The binder covers an exposed strand of an IPT/TIG domain-containing protein from Alicyclobacillus, along with a neighboring loop. Its first strand pairs with the target's, backbone to backbone, while its helices rest against the surface alongside. All structures and binding effects here are computed estimates, untested by experiment.

Target: MWMLGASLIGHSISGQHVTTPAQSHSGIRATVISSEPSSEIQITLSGTIQNGALVLPVVLTQNVGGHTVTIKGSAMLDTGDQMAVTVDGTALEEAGEIPSNSVTIYGFGGSSQVRQYLDISIAPAQLSDAPFVSNITAYGGEEVIDQAVGGSAAQGTPYVACIGLPVLSQGTLVVHGNRWSWTYTPLM

Starting 68-residue minibinder: MDEDYLKIVVDLAKFKRLYKETDYKTFNDNFFLQDALEMLEKKIPSLKYGNYSYYEEGDKLIIYIKED

Co-folded model of the target and the binder:
């Protein structure tokens, strides 16, 4: 089995589970979340290759004007994408946030409306407090994300985001056989 | 078989330095694993409410998170 799996299985019991409720320091800086990388912590995610793609369950969060919008969904990890983050603007708008407008024209022979979405953070669905992207500007719109994830490959999987090389290269990505793993330093 | 996992690796030497730098407790040179877990849970609050296992390996704290 796994080199570490026997130890993990034996220690997966919730006996070490902390039962302390919500934080007791109300009124203390809600923005204590550091903008610096936490080099003392490394996080490794693992998954399988699905329909030719590296797929990661994520939580995508936008904070606009004191309102927080959260979407869960799949993200594609794409080393061939030169944009850091592309998001599904339709999902964000349906959740009630108003995107910041920007005009960027993509494509040959036609124009596409590209929107910018401010204050985007993305974390693994299993660990929403350890984002690998924090408070960045992302580009979006249904047409933009289809181009980022390669159209035909994305038809069977509705992605909420595409994570490109500028983000992936800040960590270590390993692809071996039908499996991938990605190790990163969380932004907290 | 599902071998998907989420692993957190903490550098205990760096955690110990942070513990000393951010606290008036410089008179107390002891740094126990429980102190490291408390520091980690402050940085990642969701760990307080989740199921995880942990163990120490050399100068690292290894944490695995399981769903369900």
């Amino acid at each position: 089995m796994w080199m570490l799996g026997a130890s993990l299985i034996g220690h997966s019991i919730s006996g070490q589970h902390v039962t302390t409720p919500a934080q007791s320091h109300s009124g203390i800086r809600a923005t204590v979340i550091s903008s610096e990388p936490s080099s003392e912590i490394q996080i490794t995610l693992s998954g399988t290759i699905q329909n030719g793609a590296l797929v990661l369950p994520v939580v995508l969060t936008q904070n606009v004007g004191g309102h927080t919008v959260t979407i869960k969904g799949s993200a594609m990890l794409d080393t061939g994408d030169q944009m850091a983050v592309t998001v599904d603007g339709t999902a964000l708008e349906e959740a009630g946030e108003i995107p910041s407008n920007s005009v960027t024209i993509y494509g040959f022979g036609g124009s596409s409306q590209v929107r910018q979405y401010l204050d985007i953070s993305i974390a693994p669905a299993q660990l929403s407090d350890a984002p690998f992207v924090s408070n960045i500007t992302a580009y979006g719109g249904e047409e933009v994300i289809d181009q980022a994830v390669g159209g035909s490959a994305a038809q069977g999987t509705p992605y909420v985001a595409c994570i490109g090389l500028p983000v992936l290269s800040q960590g270590t990505l390993v692809v071996h056989g039908n499996r991938w793993s990605w190790t990163y330093t969380p932004l907290m | 078989m599902d071998e998907d996992y989420l692993k957190i690796v903490v550098d205990l030497a760096k955690f110990k330095r942070l513990y000393k730098e951010t606290d008036y407790k410089t008179f107390n040179d002891n740094f126990f694993l429980q102190d490291a877990l408390e520091m980690l849970e402050k940085k990642i609050p969701s760990l307080k409410y989740g199921n995880y296992s942990y163990y120490e390996e050399g100068d690292k704290l290894i944490i695995y998170i399981k769903e369900d």

The first design carries D4F and Y5S. Binder D4 lies against target S46 and G47 and forms a salt bridge with R179, while binder Y5 touches target T44 and S46. The predicted effect is neutral, and the start remains the running best. F4 reaches target L45, L56, P57 and W180, whereas S5 keeps only a backbone hydrogen bond. Gains and losses may cancel.

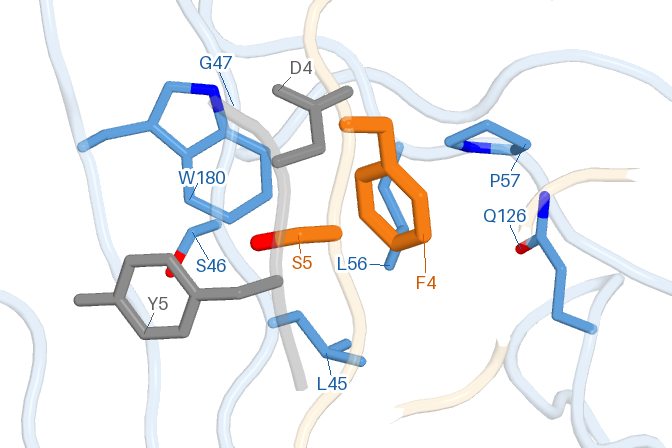
D4F and Y5S near target L45, S46, L56, P57 and W180, with old side chains gray, new ones orange and target residues blue. Throughout, dashed lines are the polar contacts of just the one model drawn; a bond that most other predictions lack is treated as absent in the text.

Next come L18A and E41P, replacing a leucine that meets target E40 and a glutamate with no steady contact. Their predicted effect is negative. A18 hardly reaches E40, and binder L40 leaves target I41. Either the smaller side chain or a proline disrupting the second helix could be responsible.

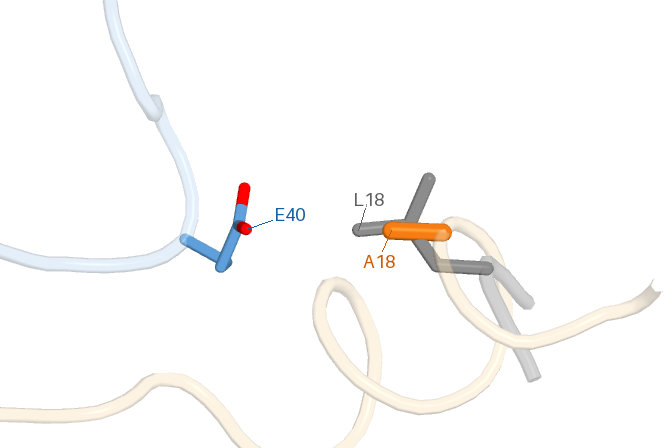
L18A beside target E40.

V9T and V10I alter the pairing strand, where V9 bonds to the backbone of target Q42 and V10 grazes target E40 and I41. This pair also has a negative predicted effect. Those contacts survive, but the binder shifts and its K43 loses a salt bridge to target E40. The local contacts do not explain why.

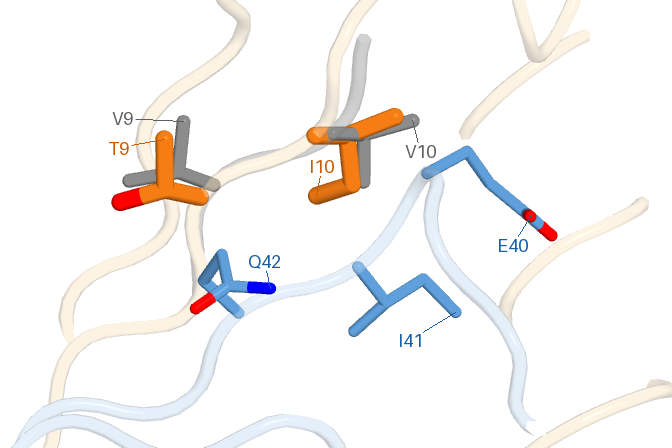
V9T and V10I with target E40, I41 and Q42.

D2S changes a loop residue without a steady partner, and L47F changes a third-helix residue resting on target L127. The predicted effect is positive, making this the running best. S2 meets target R179, and although F47 only brushes L127, binder I44 gains target I41 and A130. The binder may sit better overall, but neither mutation can be credited alone.

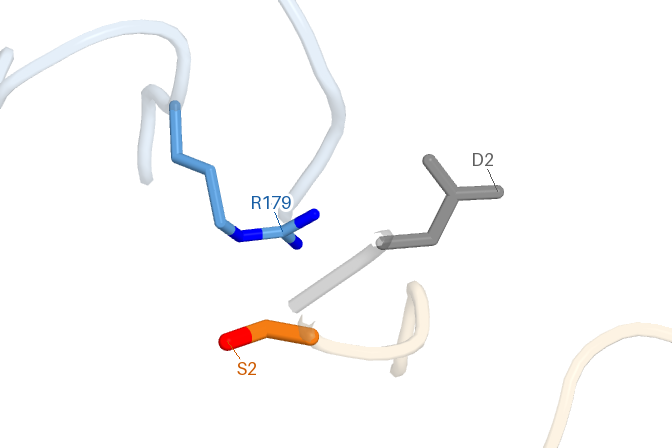
D2S near target R179, with the old binder overlaid on the new pose.

On that background, Y5S and V9T replace residues paired with target S46 and Q42, respectively. The predicted effect turns out negative. T9 keeps its backbone bond, but S5 loses the pairing, and binder K14 and F15 leave target E40. The strand's end probably loosens, though V9T may share the blame.

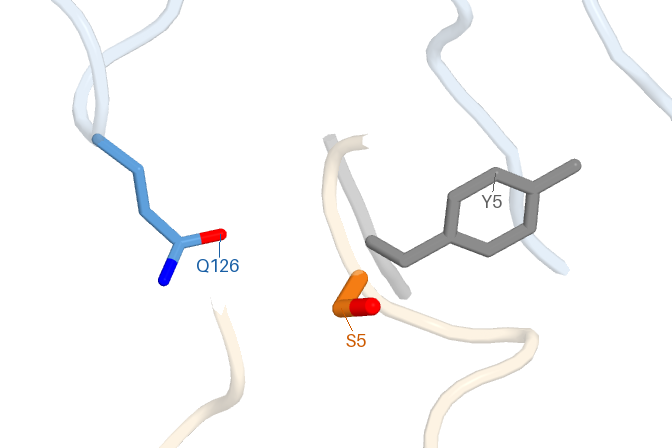
Y5S with target Q126, the old binder superimposed on the new pose.

D4F is then combined with L6I. Binder D4 touches target G47 and bridges to R179, and L6 lies on target I43, L45 and L127. Together they have a positive predicted effect and become the running best. F4 settles against target L45, L56, P57 and W180, I6 contacts target L45, Q126 and L127, and binder S46 gains hydrogen bonds to the backbone of target S128 and D129. Covering a hydrophobic patch plausibly outweighs an exposed salt bridge, although D4F is not isolated here.

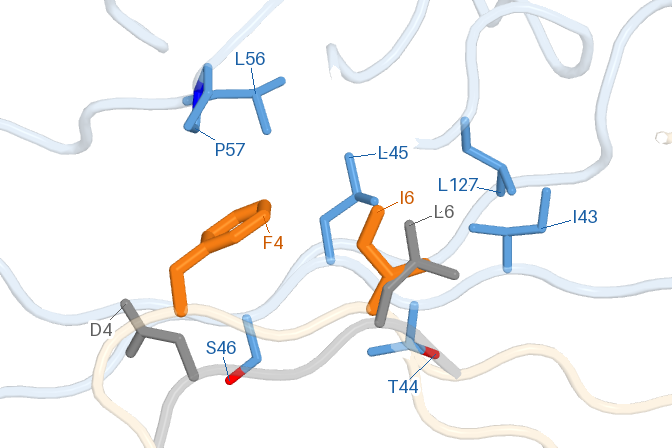
D4F and L6I among target I43, L45, L56, P57 and L127.

K43R and P45M change a lysine that bridges to target E40 and touches M188, and a proline resting on target D129. The predicted effect is strongly negative. R43 fails to keep the bridge, M45 has no steady partner, and binder I44 loses target I41 and D129. The turn between the helices appears sensitive to its local geometry.

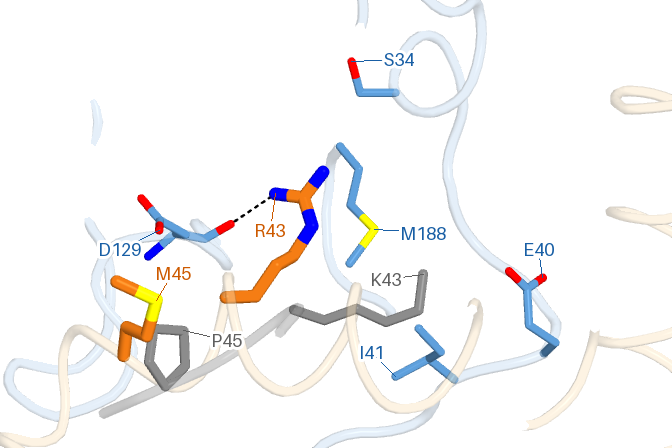
K43R and P45M near target E40, I41, D129 and M188.

E3G and K66R involve residues that bond through their backbones, E3 to target T48 and R179, and K66 to target Q126. With an essentially neutral predicted effect, the running best stands. G3 keeps the R179 bond but not the one to T48, and R66 only skims Q126. These peripheral bonds seem to contribute little.

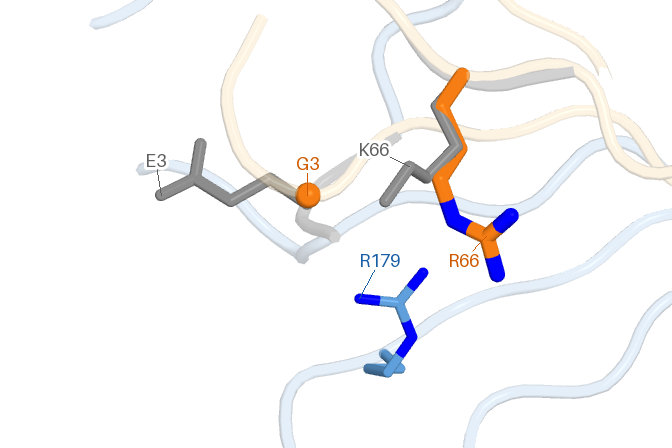
E3G beside target R179, with the old binder laid over the new pose.

F4H and P45M replace the ring on target L45, L56, P57 and W180 and the proline on target D129. Here the predicted effect is large and negative. H4 bonds to the backbone of target V55 but keeps only P57 from that patch. M45 moves to target L127, and binder S46 loses a bond to D129. Histidine may be too polar, but P45M could also account for the decline.

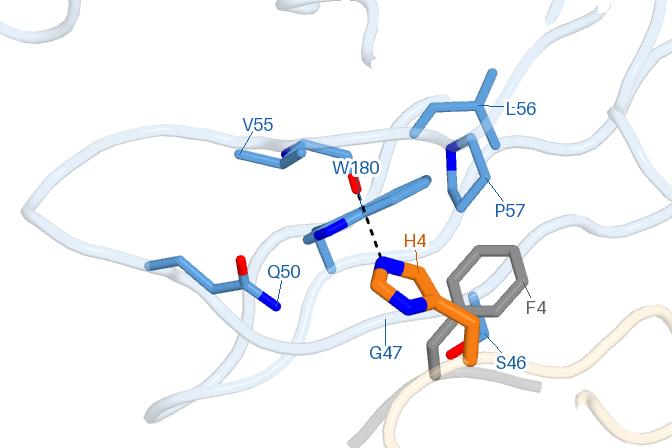
F4H with target G47, V55, L56, P57 and W180.

In D11T and P45E, the old aspartate pairs with target E40 and the proline again touches target D129. The predicted effect is sharply negative. T11 preserves the pairing, E45 finds no steady partner, and binder F15 and L40 leave target I41. Glutamate may be repelled by D129, besides lacking proline's rigidity.

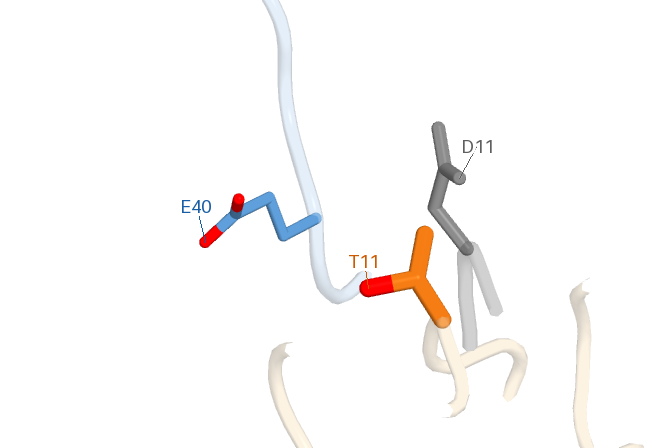
D11T next to target E40.

I6S and I8K substitute two isoleucines that both touch target L127, with I6 also meeting L45 and Q126. A strongly negative predicted effect follows. No reliable pose emerges, so the new contacts are unknown. Polar and charged side chains probably cannot sustain this hydrophobic face of the strand.

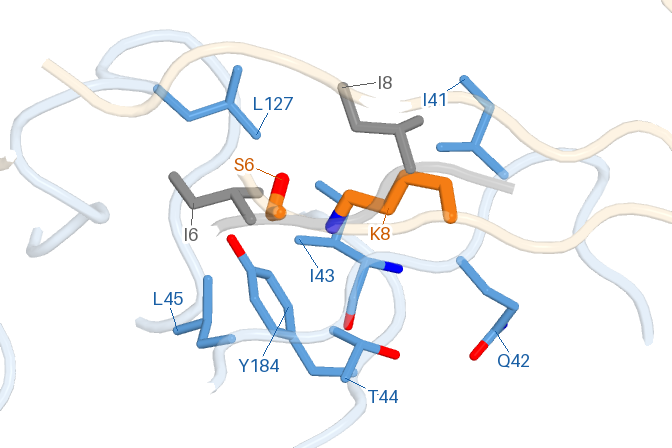
I6S and I8K near target I43, L45 and L127, with the variant placed on the earlier design's pose.

I6M and K14H change the residue on target L45, Q126 and L127 and a first-helix lysine beside target E40. The predicted effect is negative. Both replacements keep those partners, but binder F15 and L40 lose target I41. Methionine's flexibility or the loss of positive charge near E40 might unsettle the fit.

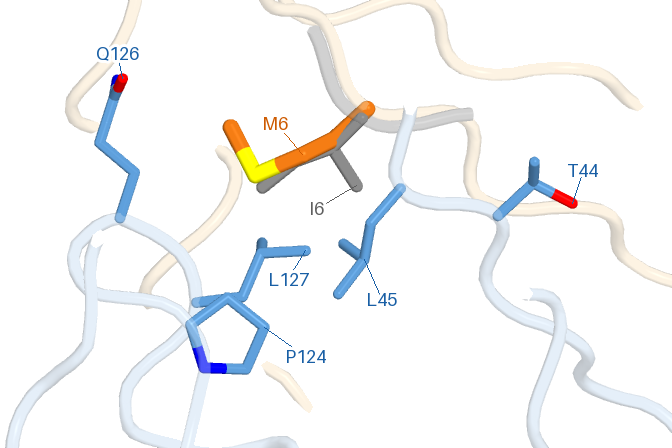
I6M among target L45, Q126 and L127, with the old binder overlaid on the new pose.

Y5F and F47E replace the tyrosine paired with target S46 and the phenylalanine brushing target L127. For this design the predicted effect is heavily negative. F5 retains the tyrosine's contacts, while E47 only grazes target A125 and Q126, and binder S46 loses target L127 and S128. The added charge is the likelier cause, perhaps because position 47 supports the binder's own core.

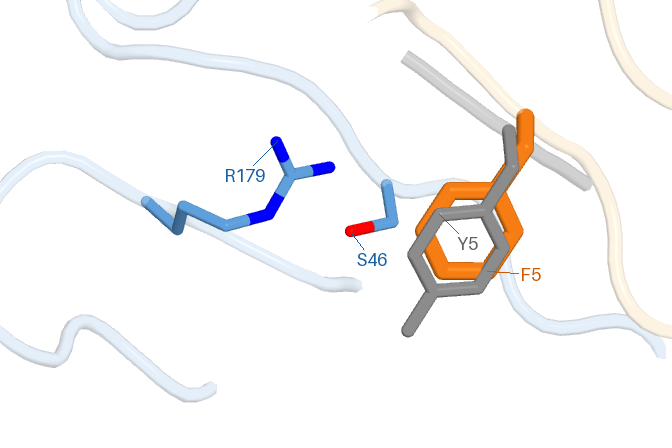
Y5F near target S46 and R179, with the old binder superimposed on the new pose.

L40I and I44P alter a leucine on target I41 and an isoleucine spanning target I41, L127, D129, A130 and M188. Their predicted effect is negative by a wide margin. The binder adopts a different pose, with I40 on target L8 and P44 making no steady contact. Losing the well-connected I44 probably removes an anchor.

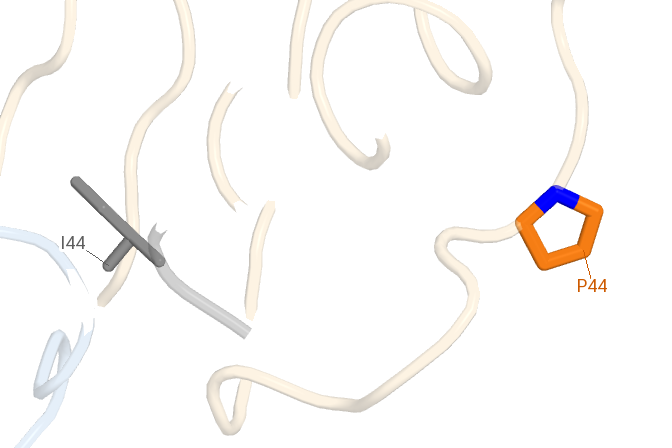
I44P with the old binder laid over the new pose and no target residue close enough to draw.

F4M and P45M again change the residues on the target's W180 patch and on its D129. The predicted effect is strongly negative. M4 keeps all of the ring's partners and M45 bonds to D129 through its backbone, yet binder I44 loses target I41 and A130. Every design lacking P45 fares much worse, suggesting that the proline organizes this turn, though it is never changed alone.

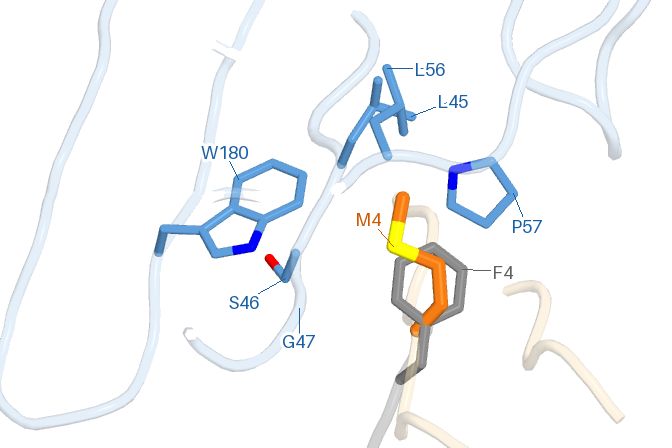
F4M against target L45, L56, P57 and W180, with the old binder overlaid on the new pose.

The best design overall carries D2S, D4F, L6I and L47F. It has a confidently modeled interface and is predicted to bind far better than the start.

Final sequence: MSEFYIKIVVDLAKFKRLYKETDYKTFNDNFFLQDALEMLEKKIPSFKYGNYSYYEEGDKLIIYIKED

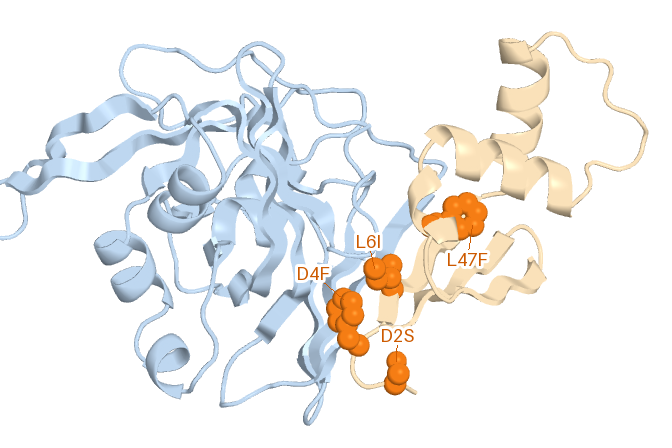
The final complex, with the target pale blue, the binder pale orange and side chains that differ from the start as orange spheres.

For this target, the predictions favor a strand whose positions 5, 7, 9 and 11 pair with target S46, T44, Q42 and E40. They favor phenylalanine at binder position 4 for the target's L45, L56, P57 and W180 patch, and branched hydrophobic residues at 6 and 8 for target L127. In the helical region, they favor F15, L40 and I44 around target I41, lysines at 14 and 43 near target E40, P45 and S46 against the target's D129 loop, and a bulky nonpolar residue at 47. Positions 3 and 66 appear tolerant. Because mutations come in pairs, these preferences are inferences, but the predictions argue against polar residues at 6 and 8, threonine at 9, proline at 44, an acid at 47 and replacing P45.